Engineer: The target is biogenesis of lysosome-related organelles complex 1 subunit 7, from Elapidae.

Target sequence: MAATAGLSSPAGPVDRDVFAEGLLEFLRPAVGQLDSHVHAVRESQVELREHIDSLAAELCRINEDQKVALDLDPYVKKLLNARRRVVLVNNILQNAQVL

Starting minibinder: SEERLRELERELRELRRELREKFESEEDKRELDRGFRRAMRHLRIAALLGDEELAAAVVVLFALTWALRLLKRGKISLEEFLRIVKEVHDRFFN

Predicted structure:
Amino acid sequence: MAATAGLSSPAGPVDRDVFAEGLLEFLRPAVGQLDSHVHAVRESQVELREHIDSLAAELCRINEDQKVALDLDPYVKKLLNARRRVVLVNNILQNAQVL
Amino acid sequence: SEERLRELERELRELRRELREKFESEEDKRELDRGFRRAMRHLRIAALLGDEELAAAVVVLFALTWALRLLKRGKISLEEFLRIVKEVHDRFFN
């Protein structure tokens, strides 16, 4: 299926344009699927970050309001570490989208 | 690994089942089921990223979110909630 730049026919420039358009059309479904996956990852990371922040804040309120002897700080720190990983992944995806 | 991620999927399904039994209204159960589907999507995305710690955090986040909902609705005591928090931490975060 590949027309090469070495074609001596009078259709050379038109052949390259048709080949390029054909290649792009062949790749378009795959590019669209990849783009869909990137958007899904970004949406997931944003939602997780917001959810982690909300839960951590609520756990801190419970720890203070109920005056419970149980130390919730280790659990909050684990959630915030997961939040940092989420932010890192989002930054990597932002860089991958910008070329 | 894929085995760890499959284990986390099984744990998420078990947590949904156990938590679902504690809600009384069908509306609450439907809300839990919607939250479960969102958590499963997040887990599968963490699997796509190869991030097992993020995957574990998703399971923990689901468990604590819905246990907190039970606490706020008076369906479990504060002591029972704190036991769930400790158990989830020990099981998934070490």

Analyst: Every structure, gain, loss and tie here is a computational estimate, not a measurement.

Engineer: What do the binder replacements p.His42Ser and p.Asp51Trp do to the complex?

Analyst: They're predicted to weaken it. His42 hydrogen-bonds to target Ser44 and contacts Glu47 and Leu48, while loop residue Asp51 forms a salt bridge with target Arg85. The candidate can't be placed reliably, so lost reach or lost charge is only a guess.

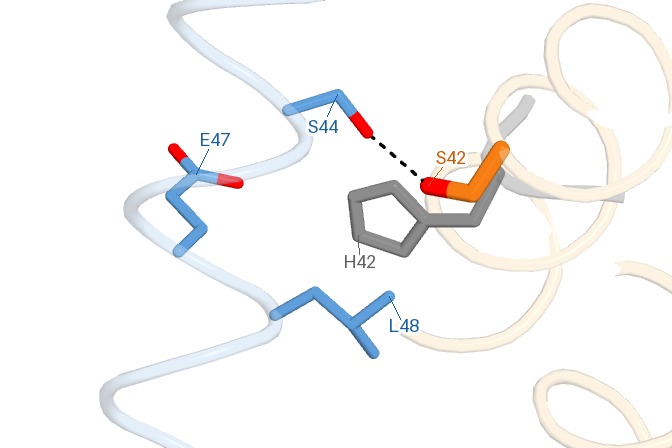
p.His42Ser near target Ser44, Glu47 and Leu48, with the old side chain gray, the new orange and target residues blue. In every panel, a dashed line is a polar contact in that particular model; a bond that most other predictions lack is treated as absent in the text.

Engineer: Would p.His42Gln with p.Lys72Arg outcompete the incumbent, our best design so far?

Analyst: No, it's predicted to lose. Arginine could in principle keep Lys72's salt bridge to target Glu58, but the binding geometry is too uncertain to explain the loss.

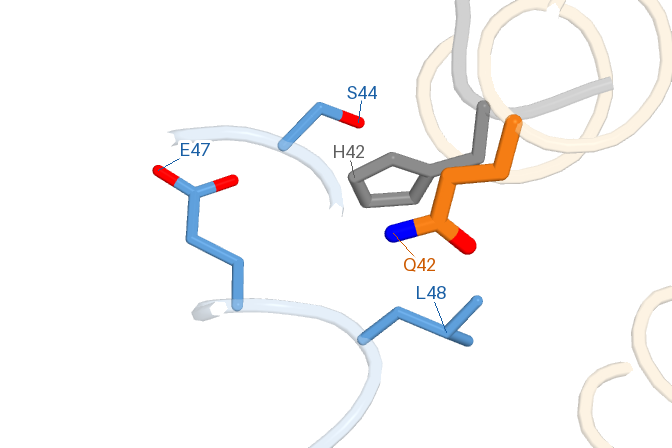
p.His42Gln near target Ser44, Glu47 and Leu48.

Engineer: Do p.Leu68Ile and p.Phe93Glu enhance affinity?

Analyst: No, predicted affinity is comparable. Ile68 keeps target Glu58 and adds Ile62. Glu93 trades packing against target Lys78 for a salt bridge, while binder Phe81 loses target Leu59. These may cancel, and the starting design stays.

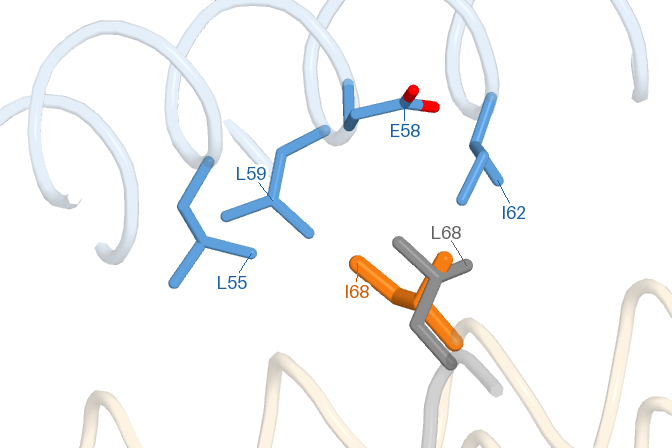
p.Leu68Ile near target Leu55, Glu58, Leu59 and Ile62.

Engineer: Is binding preserved with p.Arg38Lys and p.Lys86Trp?

Analyst: No, modelled binding is reduced. The original residues only graze target Glu47 and Tyr75, respectively. With no trustworthy placement for this candidate, the cause is unclear.

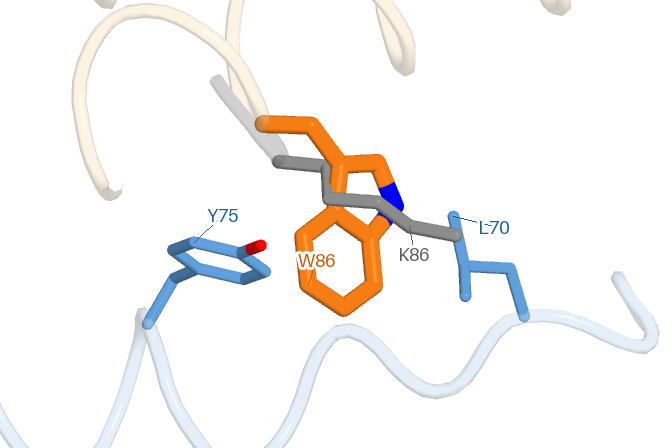
p.Lys86Trp near target Leu70 and Tyr75.

Engineer: How do you rate p.Leu64Val with p.His89Phe?

Analyst: Highly beneficial, by prediction, and this becomes the incumbent. Val64 keeps leucine's contact with target Leu55. In helix 4, His89 met only target Tyr75, whereas Phe89 also reaches Lys78 and Leu79. A nonpolar ring plausibly suits that patch, though the valine may contribute too.

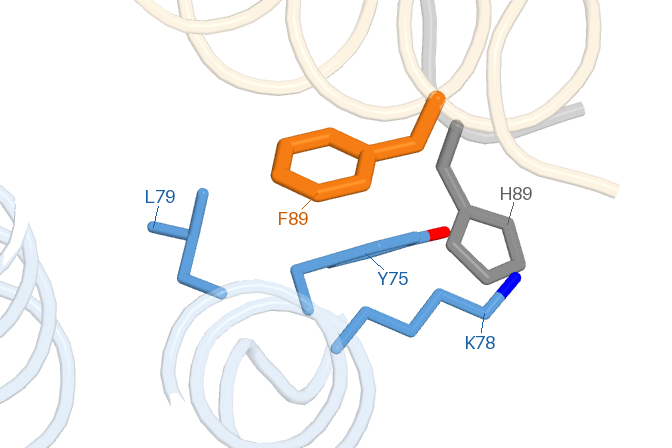
p.His89Phe near target Tyr75, Lys78 and Leu79.

Engineer: With p.His42Gln and p.Asn94Pro, would the binder hold on more firmly?

Analyst: Yes, it's expected to, and both carry forward. Gln42 keeps only target Leu48, giving up hydrogen bonds to Ser44 and Glu47, and binder Ile45 and Leu49 also shed contacts. But where Asn94 had no lasting partner, Pro94's backbone hydrogen-bonds to target Lys78. Proline may steady the tail, though its effect isn't isolated.

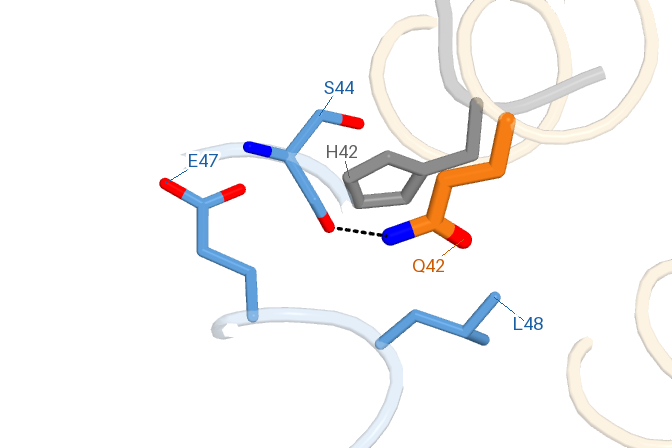
p.His42Gln near target Ser44, Glu47 and Leu48.

Engineer: What do p.Val64Ile and p.Leu78Ala do to the complex's strength?

Analyst: They lower it in the model. Ile64 still meets target Leu55, but Ala78 hardly reaches target Gln66, which leucine rested against. That lost packing may be the cost.

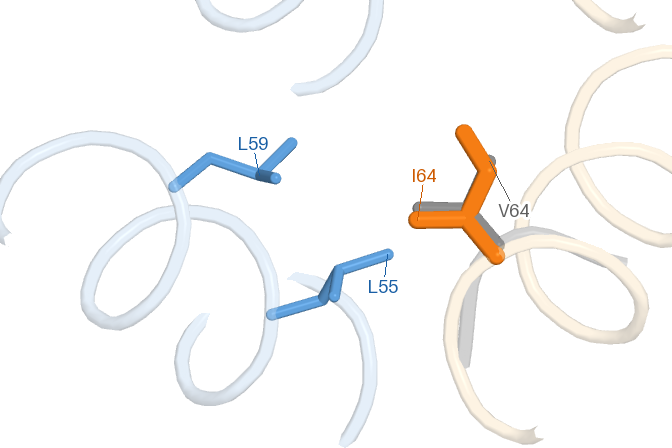
p.Val64Ile near target Leu55 and Leu59.

Engineer: Would p.Asp51Leu with p.Leu61Tyr outcompete the incumbent?

Analyst: No, it's predicted to lose badly. Leu51 forfeits the salt bridge to target Arg85 and just brushes Val89. In helix 3, Leu61 nestled against target His51, Ile52 and Leu55. Tyr61 keeps only His51, hydrogen-bonding to it, while binder Thr65 loses that partner. Both replacements could hurt.

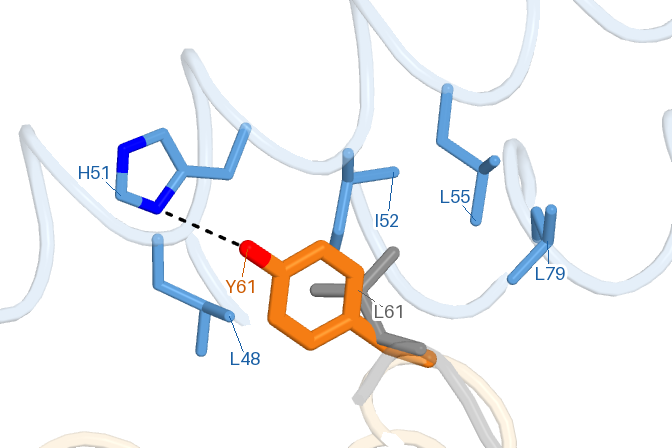
p.Leu61Tyr near target Leu48, His51, Ile52, Leu55 and Leu79.

Engineer: Do p.Leu61Ala and p.Lys86Ser enhance affinity?

Analyst: No, computed affinity is similar, so the incumbent stays. Ala61 only skims target His51 and Leu55, and Ser86, like lysine, stays marginal to target Leu70 and Tyr75. Binder Leu78 also loses target Gln66. The contacts don't explain the tie.

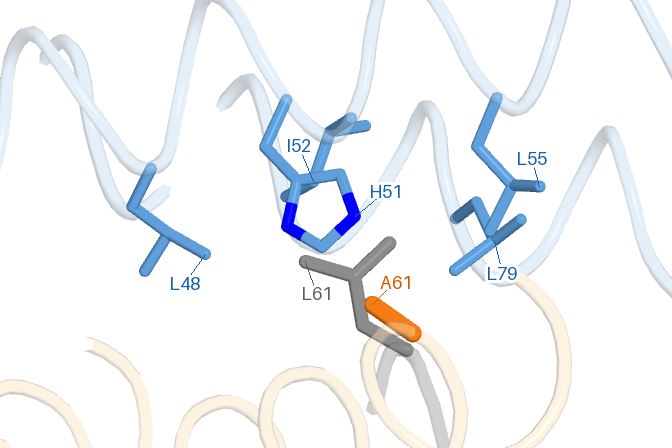
p.Leu61Ala near target Leu48, His51, Ile52, Leu55 and Leu79.

Engineer: Is binding preserved with p.Leu61Phe and p.Lys72Val?

Analyst: No, predicted binding falls sharply. Val72 can't form the salt bridge to target Glu58. Phe61 keeps leucine's partners and adds target Leu48, but binder Val58 loses Leu48 and Thr65 loses target His51. Despite new contacts from binder Gln42 and Val64, the ring may be crowding its neighbours.

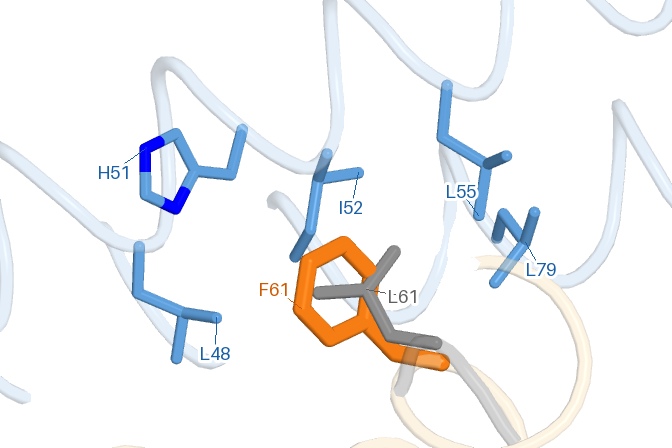
p.Leu61Phe near target Leu48, His51, Ile52, Leu55 and Leu79.

Engineer: How do you rate p.Leu78Asn with p.Lys86Asn?

Analyst: Very harmful, the prediction says. Asn86 gains a hydrogen bond to target Tyr75, but Asn78 scarcely meets target Gln66, and binder Leu82 loses target Val68. Helix 4 may need nonpolar bulk here more than another polar contact.

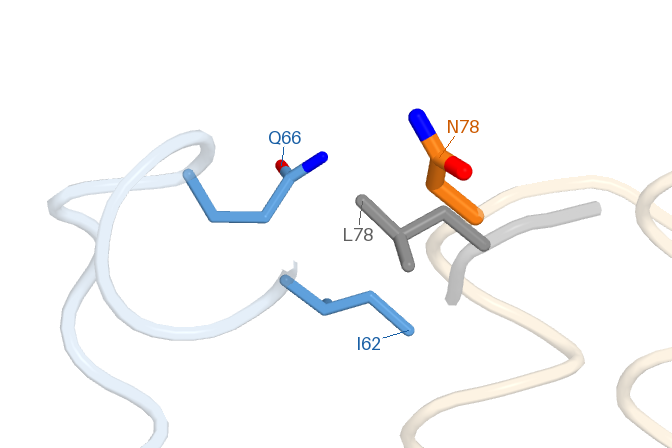
p.Leu78Asn near target Ile62 and Gln66.

Engineer: Would p.Leu54Glu and p.Phe93Glu give a firmer hold?

Analyst: No, a looser one is expected. Leu54 made only glancing contacts, while Glu54 hydrogen-bonds to target Gln45 and lies against Leu48 and Val86, possibly burying charge unfavorably. Glu93 loses phenylalanine's packing and backbone hydrogen bond with target Lys78, and forms no salt bridge this time.

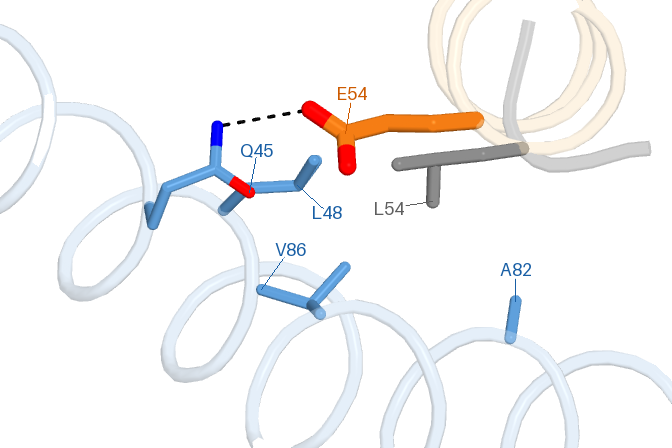
p.Leu54Glu near target Gln45, Leu48, Ala82 and Val86.

Engineer: What do p.Arg41Ser and p.Leu61Tyr do to the complex?

Analyst: They weaken it, as modelled. Ser41 drops arginine's salt bridge to target Glu47. Tyr61 contacts target Leu48 and hydrogen-bonds to His51, but abandons Ile52 and Leu55. Binder Val58 and Thr65 lose their partners, as with phenylalanine, again suggesting crowding.

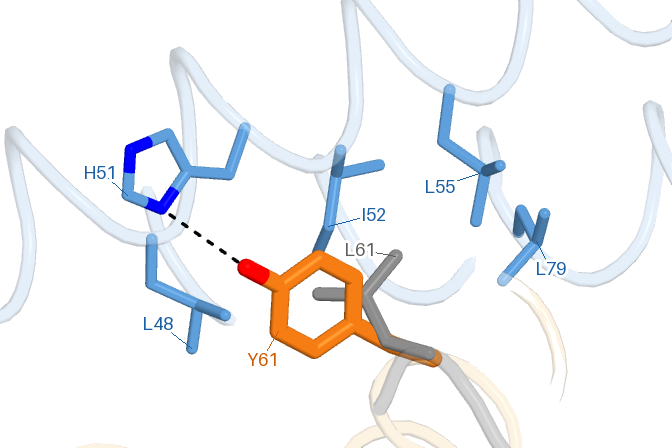
p.Leu61Tyr near target Leu48, His51, Ile52, Leu55 and Leu79.

Engineer: Would p.Arg41Tyr with p.Thr65Ala outcompete the incumbent?

Analyst: Plausibly not; they're predicted to be evenly matched, and neither replacement is kept. Tyr41 exchanges the bridge to target Glu47 for packing against Val41 and Ser44. Ala65 gives up the hydrogen bond to target His51. Either those polar links are dispensable or the new packing compensates.

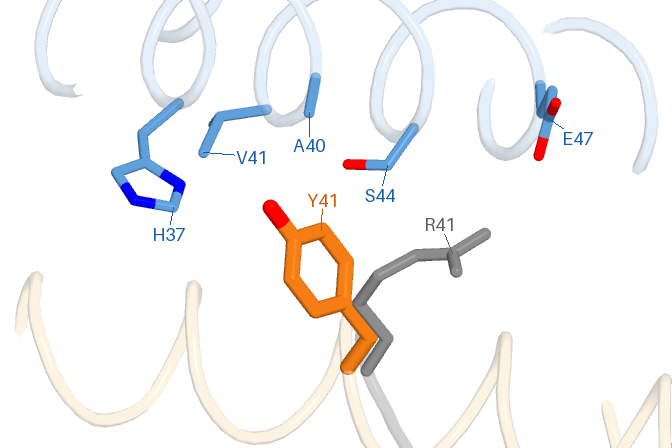
p.Arg41Tyr near target His37, Ala40, Val41, Ser44 and Glu47.

Engineer: Do p.Leu54Ile and p.Leu71Lys enhance affinity?

Analyst: Yes, predicted affinity rises, making this the incumbent. Ile54 settles against target Arg85 and Val86, which leucine only grazed, and binder Leu61 gains target Leu79. Position 71 has no persistent target contact either way. Isoleucine's branching may fit better without adding charge, though lysine could help indirectly.

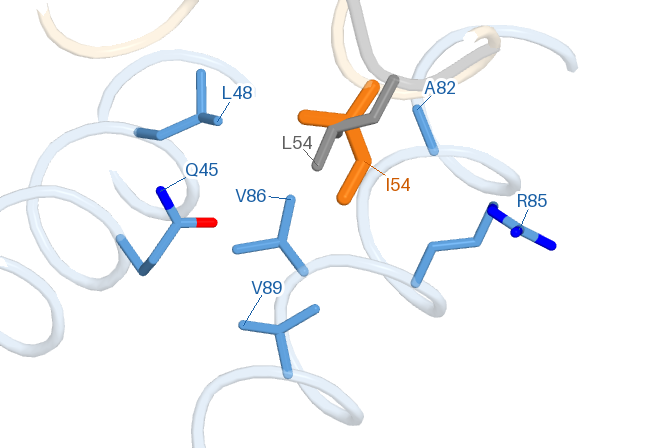
p.Leu54Ile near target Gln45, Leu48, Ala82, Arg85, Val86 and Val89.

Engineer: Is binding preserved with p.Glu53Asp and p.Leu68Thr?

Analyst: No, it's predicted to drop. Asp53 still touches target Arg85 but loses the salt bridge, perhaps because it's shorter. Thr68 keeps leucine's contact with target Glu58, and binder Phe93 gains target Ala82, evidently without compensating.

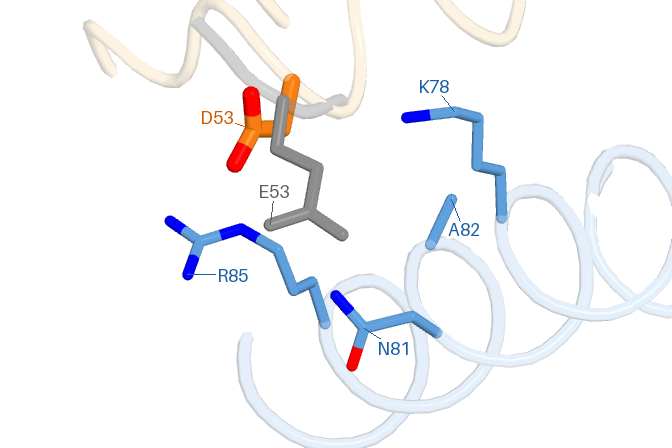
p.Glu53Asp near target Lys78, Asn81, Ala82 and Arg85.

Engineer: Which design comes out best overall?

Analyst: The one carrying p.His42Gln, p.Leu54Ile, p.Leu64Val, p.Leu71Lys, p.His89Phe and p.Asn94Pro. It's predicted to bind far better than the start, with a confidently modelled interface.

Final sequence: SEERLRELERELRELRRELREKFESEEDKRELDRGFRRAMRQLRIAALLGDEEIAAAVVVLFAVTWALRLKKRGKISLEEFLRIVKEVFDRFFP

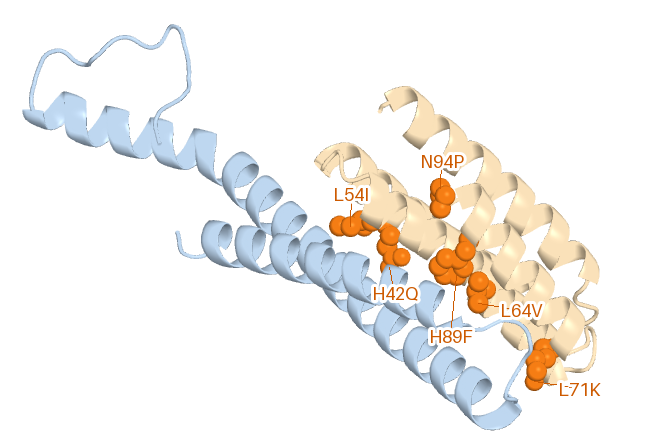
The final complex, with the target pale blue, the binder pale orange and side chains that differ from the start as orange spheres.

Engineer: What does this target want from a binder?

Analyst: The predictions favor snug nonpolar packing flanked by salt bridges, though paired replacements leave individual credit uncertain. In helix 3, binder Ile54 meets target Arg85 and Val86, while Val58, Leu61 and Val64 cover target Leu48, His51, Ile52 and Leu55. Further along, they favor Leu78 against target Gln66, Phe89 against Tyr75, Lys78 and Leu79, and the Phe93–Pro94 tail holding Lys78. For charge, they favor binder Asp51 and Glu53 at target Arg85, and binder Lys72 at target Glu58.

On the binder, they argue against aromatic rings at 61, where alanine appears tolerated, small or polar residues at 78, an acid at 54, and breaking those salt bridges.